The starting design was a 93-residue minibinder for a HalOD1 output domain-containing protein from an unclassified Halobaculum. Its first strand lay along a strand of the target, with its second helix alongside. Every structure and outcome described here was computed, and none was measured.

Target sequence, possibly a single domain: MSQDATVVRTAGDDACRAVIDAVAAARGVRPIDLDTPLYEAVDPDALRALFPADGRPSATTVEFAWTDCLVTVADGGRVTVTRTGSR

Starting binder: MIRVEDHFKVPKEKAEEFRKILIKIAKDFGFKESQIRSRDEGDDKIFVLSASAKPKLSKELLEKMRKVRKKGEKYARQFYKELGLPPPPPPSN

Predicted complex (target, then binder):
Amino acid sequence: MSQDATVVRTAGDDACRAVIDAVAAARGVRPIDLDTPLYEAVDPDALRALFPADGRPSATTVEFAWTDCLVTVADGGRVTVTRTGSR
Amino acid sequence: MIRVEDHFKVPKEKAEEFRKILIKIAKDFGFKESQIRSRDEGDDKIFVLSASAKPKLSKELLEKMRKVRKKGEKYARQFYKELGLPPPPPPSN
Repeated sequence: MSQDATVVRTAGDDACRAVIDAVAAARGVRPIDLDTPLYEAVDPDALRALFPADGRPSATTVEFAWTDCLVTVADGGRVTVTRTGSR
Repeated sequence: MIRVEDHFKVPKEKAEEFRKILIKIAKDFGFKESQIRSRDEGDDKIFVLSASAKPKLSKELLEKMRKVRKKGEKYARQFYKELGLPPPPPPSN
């Protein structure tokens, strides 16, 4: 089992874009090459509502699986992606 | 599965009082006591409300958590003021 690459991004203007970019980077592909849309893993409007572009600090953490990645969004928009290895 | 967590920081001197308050607020919005855990962090106690959703994170769940957060943060801030302390930074993840 691999422990996997970890990518960190700051959300900036759009938490959903940050998640997409971070997962693409963790998988070593361009965002356009991702086969699974984000909305199948998480409601994009809900994610943006939790982490709005105003950059305010937040005590909320969201964690979800998307593709073979574990995505965590915390600290007002800090995105951490860990690609979980296959067996 | 999707996991959402909110964190509340309070002074240790007020931790047991806050625990009772947070449990009551959380139950009012449909959360269970088992969804609340805590840890020590220096002179503070960190309470964590955790919820899961499948297959997707719903706006309804997020609104309930936001309401608990709003009410809980009011009490947490008040406890720091009562002790003459500055408000703390948000808890670490």

The binder's R3, E5 and H7 formed backbone hydrogen bonds with target E63, T61 and A59, and R3 added a salt bridge to E63. Binder I2 rested against target V42 and F64, V4 against V62, L57 against V42, and L62 against A46 and L50. Binder D6 and R69 both hydrogen-bonded to target T60.

The first mutant changed K to E at position 59, and predicted binding was improved. This residue of the binder's second helix had grazed target D43 and A46, whereas the glutamate made no lasting contact. The contacts did not explain the gain. The mutant became the current lead.

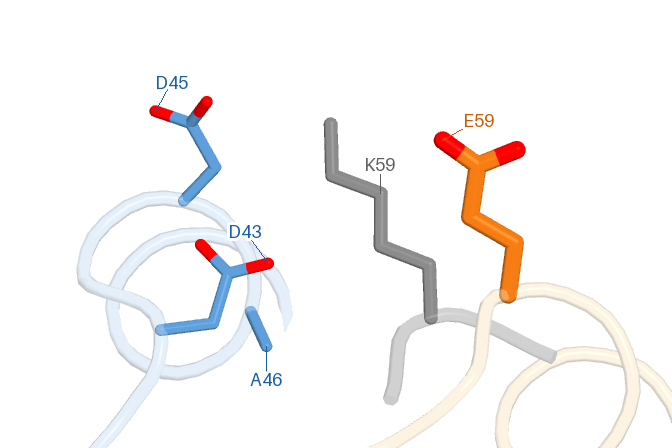
K to E at position 59 near target D43, D45 and A46, with the old side chain gray, the new one orange and target residues blue. Dashes in these pictures mark polar contacts in a single prediction; the discussion ignores those that don't recur across predictions.

Changing I to N at position 2 and N to Q at position 93 came out ahead in the prediction. I2 had leaned on target V42, while N2 lay against F64 and hydrogen-bonded to the A65 backbone. At the binder's tail, Q93 only brushed target A74 and D75, where N93 had made firmer contacts. The pose also shifted, bringing binder K56 against target Y39 and A41. Neither edit could be credited alone, and both were kept.

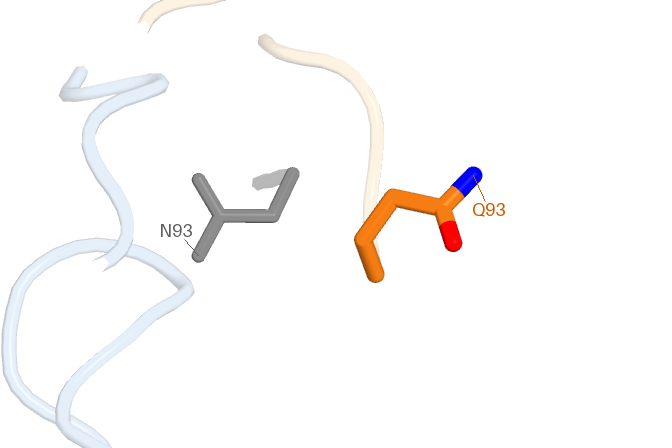
N to Q at position 93, with the old binder laid onto the new pose and no target residue near enough to draw.

With N to W at position 2 and V to S at position 4, the predicted effect was strongly negative. No reliable pose emerged, so the new contacts could not be read. A bulky ring in place of N2, or the loss of V4's nonpolar contact with target V62, may have been responsible.

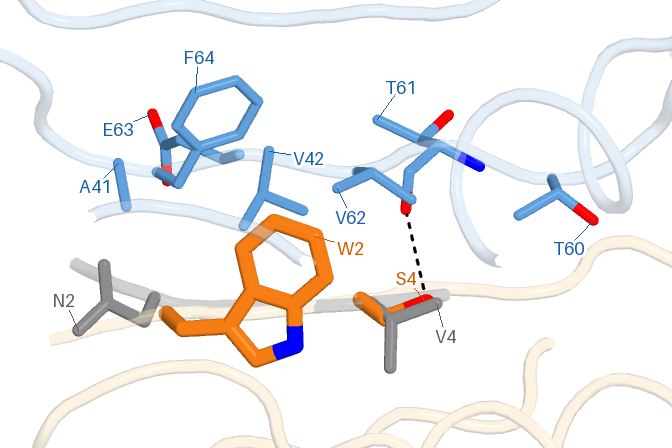
N to W at position 2 and V to S at position 4, near target V42, V62 and F64.

The next mutant paired R to K at position 3 with V to K at position 4, and predicted binding was greatly reduced. Again the binder could not be placed with confidence. The first edit preserved the positive charge beside target E63, but the second put a charge where valine had met nonpolar V62, making it the likelier cause.

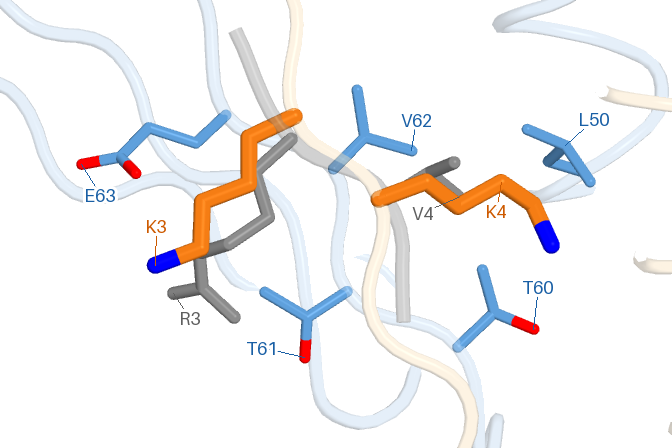
R to K at position 3 and V to K at position 4, near target V62 and E63.

For E to K at position 59 with K to I at position 70, the predicted effect was positive. In the current lead's shifted pose, E59 sat close to the like charge of target D43. The restored lysine lay against D43 without that repulsion, a plausible benefit in this pose, although the reverse edit had helped earlier. Binder position 70 made no steady target contact either way, but its share could not be separated. Both edits entered the current lead.

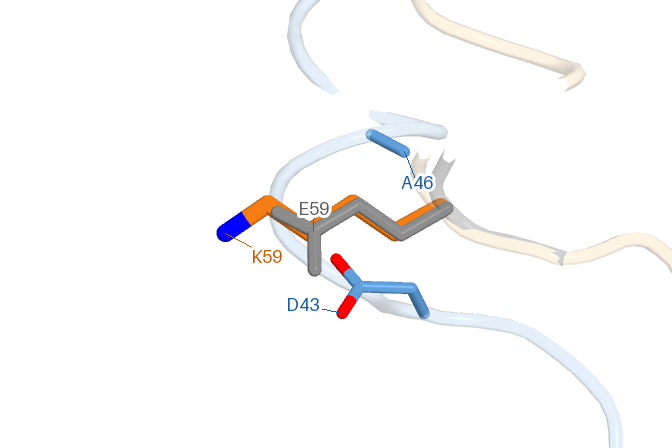
E to K at position 59, near target D43 and A46.

Predicted binding was essentially unchanged by R to K at position 3 with H to R at position 7. Both residues retained their backbone pairing. K3 lost the salt bridge to target E63, and R7 traded a hydrogen bond to the A59 backbone for one to T61. Lysine was therefore tolerable at position 3, at least in this combination, but the current lead stayed.

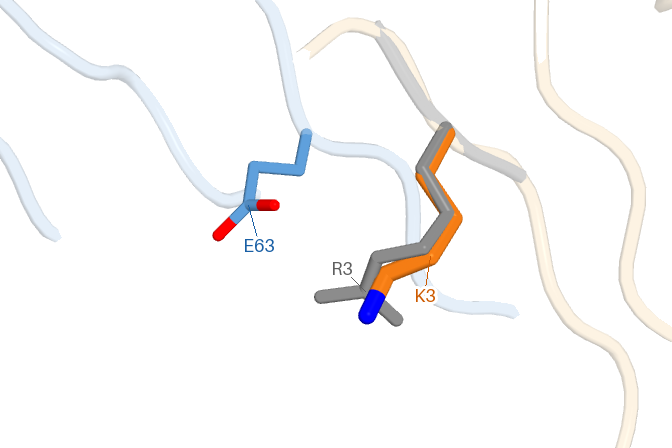
R to K at position 3, beside target E63.

A mutant with N to S at position 2 and R to E at position 3 came out far behind in the prediction. S2 still touched target F64 but lacked the hydrogen bond to A65. E3 kept the backbone pairing while replacing the salt bridge with a like charge next to target E63. Either change could have contributed.

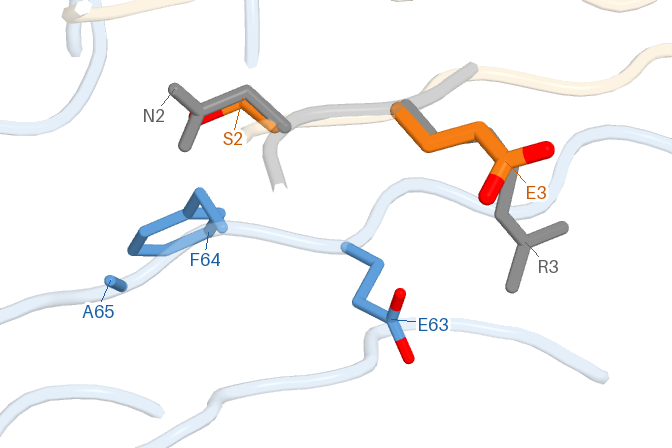
N to S at position 2 and R to E at position 3, near target E63, F64 and A65.

N to M at position 2, made alone, sharply reduced predicted binding. Methionine lay against target V42 and F64, but its side chain could not replace the hydrogen bond to A65. The binder's second helix also lost contacts, K59 with target D43 and R66 with A49 and L50. The asparagine may thus have helped seat the whole binder.

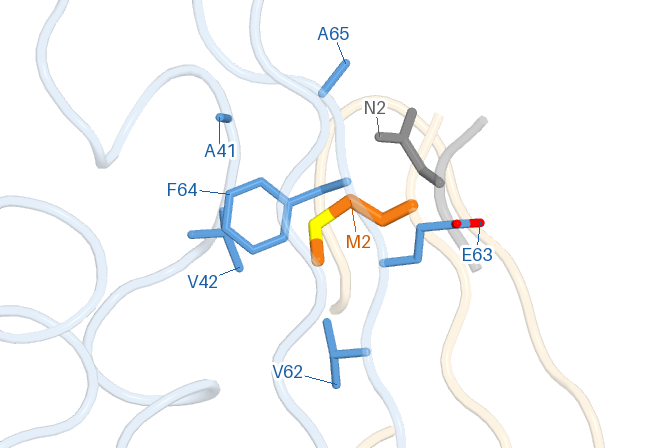
N to M at position 2, near target V42, F64 and A65.

When L to S at position 62 was combined with R to M at position 69, predicted binding was reduced. S62 still met target A46 and L50 and added a hydrogen bond to the A46 backbone, but it offered less nonpolar surface than leucine. M69, like the arginine, barely reached the target. Binder D6, H7 and K59 each lost a contact, so despite gains elsewhere the fit may have loosened.

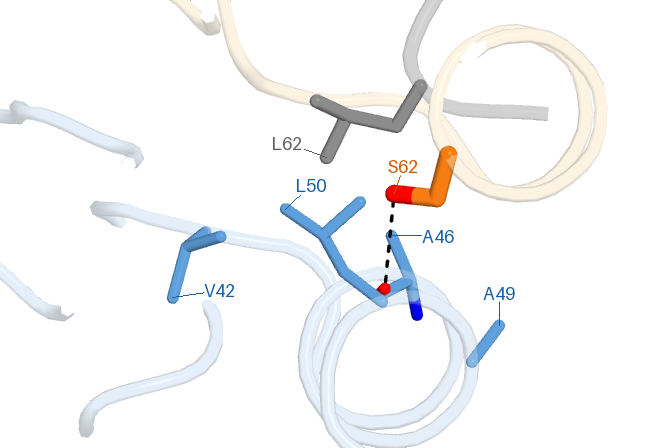
L to S at position 62, near target A46, A49 and L50.

The predicted effect of V to L at position 4 with R to E at position 66 was strongly negative. L4 still rested on target V62. E66 kept contact with target L50 but lost the arginine's packing and hydrogen bond at A49. Arginine can donate to a backbone carbonyl and glutamate cannot, which may explain the drop, though the larger leucine could also have fitted poorly.

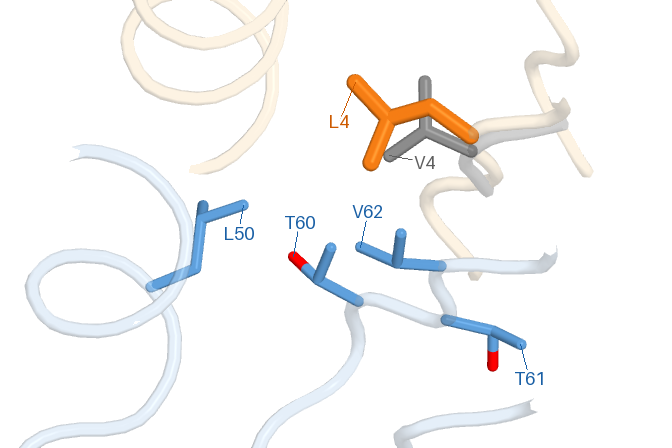
V to L at position 4, near target L50, T60 and V62.

E to Q at position 5 left predicted binding about the same. Both residues paired with target T61 through the backbone, so the charge seemed to matter little. The edit was not kept.

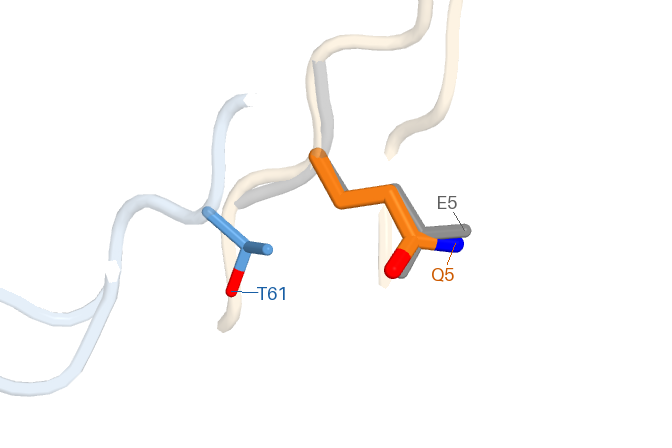
E to Q at position 5, beside target T61.

P to I at position 91 was likewise neutral in the prediction and was set aside. The proline in the binder's tail had grazed target A59, and isoleucine made only glancing contact with A59 and D75.

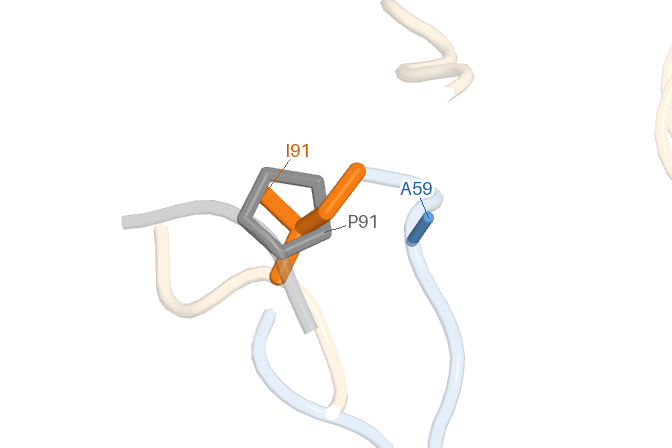
P to I at position 91, near target A59.

After E to N at position 5, predicted binding was again unchanged, and the current lead stood. The shorter side chain left the backbone bond to target T61 intact.

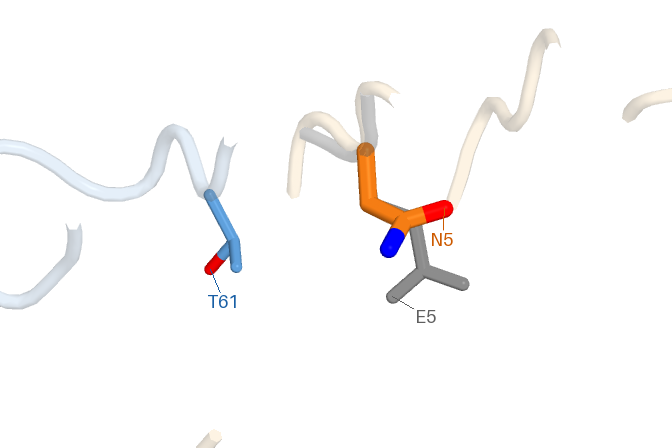
E to N at position 5, beside target T61.

Combining N to M at position 2 with R to S at position 3 greatly reduced predicted binding. M2 touched target A41 and F64 without bonding to A65, and S3 kept the backbone pairing with E63 but no salt bridge. Binder R66 again left target A49 and L50. Since methionine alone had caused a large drop, the serine's own cost was unclear.

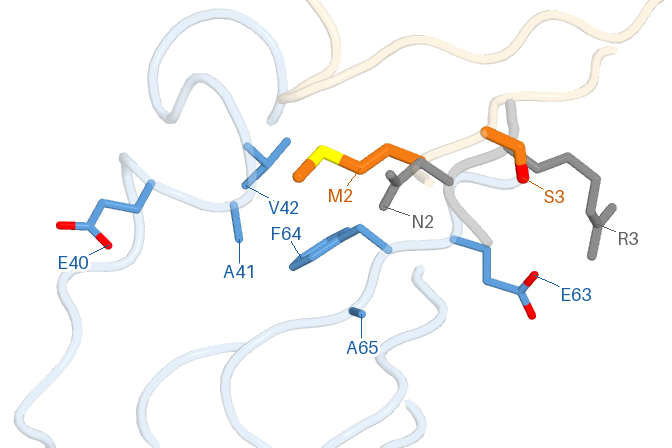
N to M at position 2 and R to S at position 3, near target A41, E63, F64 and A65.

V to R at position 4 with L to N at position 57 fell far behind in the prediction. No dependable pose was found. Binder L57 had only skimmed target V62 and E63, so suspicion fell mainly on the long, charged arginine replacing valine against V62.

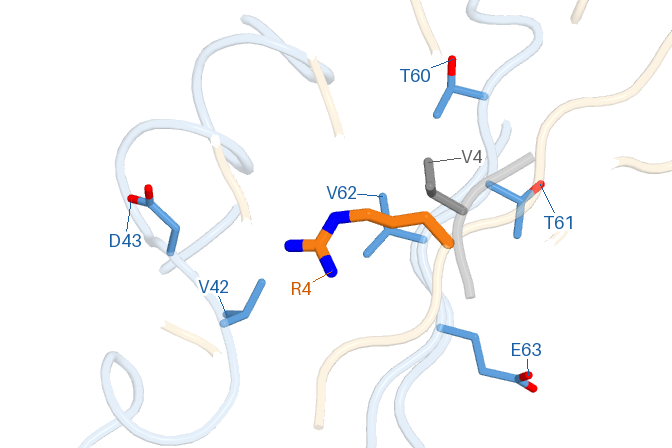
V to R at position 4, near target V42, T60 and V62.

For N to L at position 2, the predicted effect was strongly negative. Leucine met target A41 and F64, but the A65 hydrogen bond vanished, along with the packing of binder K59 and R66. As with methionine, nonpolar contact apparently could not substitute for the amide.

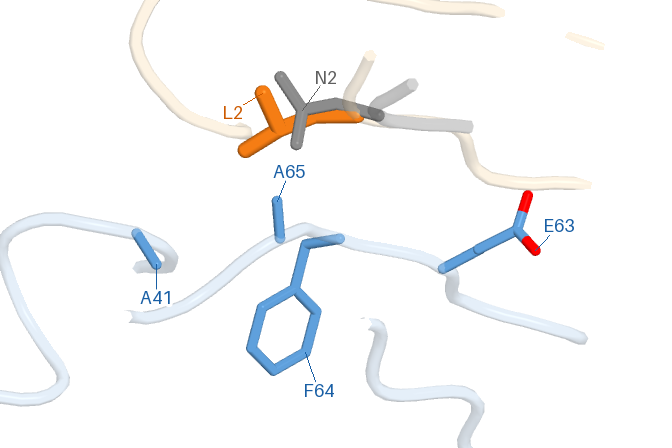
N to L at position 2, near target A41, F64 and A65.

With D to N at position 6 and H to F at position 7, predicted binding was improved. N6 kept the hydrogen bond to target T60, though not the packing. F7 retained the backbone pairing with target A59 and exchanged histidine's extra hydrogen bond for packing against that alanine, a natural partner for a nonpolar ring. Binder R69 gained a hydrogen bond to target S58, and Q93 gained bonds to the S58 and T60 backbones. Both edits were kept, their separate effects unknown.

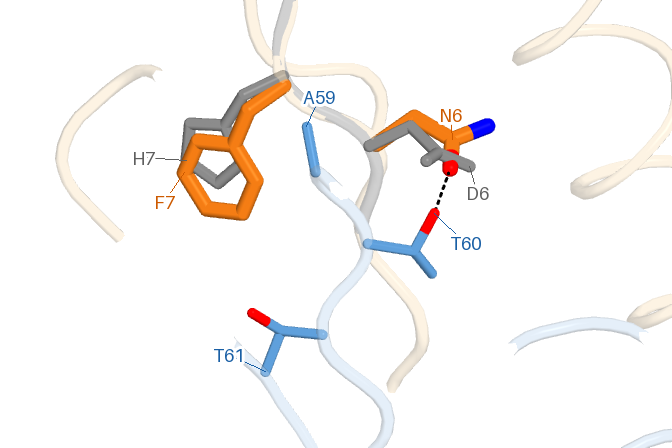
D to N at position 6 and H to F at position 7, near target A59, T60 and T61.

That mutant was the best overall, far ahead of the start in predicted binding and with a confidently modelled interface. It differed from the start by N2, N6, F7, I70 and Q93, with position 59 back at lysine.

Final binder: MNRVENFFKVPKEKAEEFRKILIKIAKDFGFKESQIRSRDEGDDKIFVLSASAKPKLSKELLEKMRKVRIKGEKYARQFYKELGLPPPPPPSQ

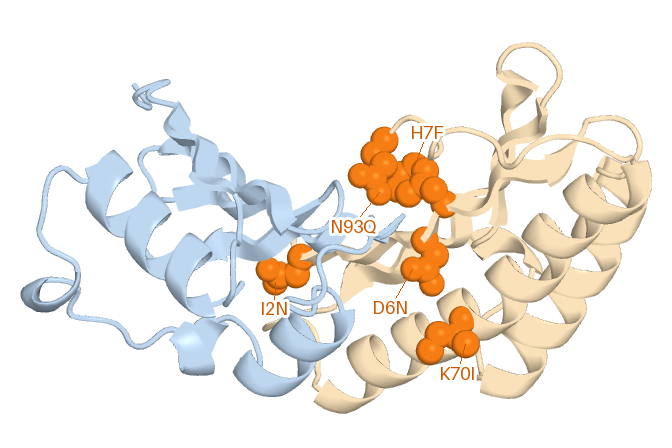
The final complex, with the target pale blue, the binder pale orange and side chains that differ from the start as orange spheres.

The predictions favored a binder whose first strand paired with target A59, T61 and E63. The clearest side-chain preference was asparagine at binder position 2, reaching the target's A65 backbone, where methionine and leucine each did much worse. Position 3 appeared to suit a positive residue beside target E63, and position 4 a valine against V62, although both were only edited alongside other positions. Position 5 accepted E, Q or N, while N6 and F7 were favored as a pair against target T60 and A59.

In the binder's second helix, the predictions supported L62 and R66 against the target's A46, A49 and L50 patch and, more tentatively, K59 beside D43. They argued against nonpolar replacements for N2, charged or polar residues at position 4, and an acidic residue facing target E63.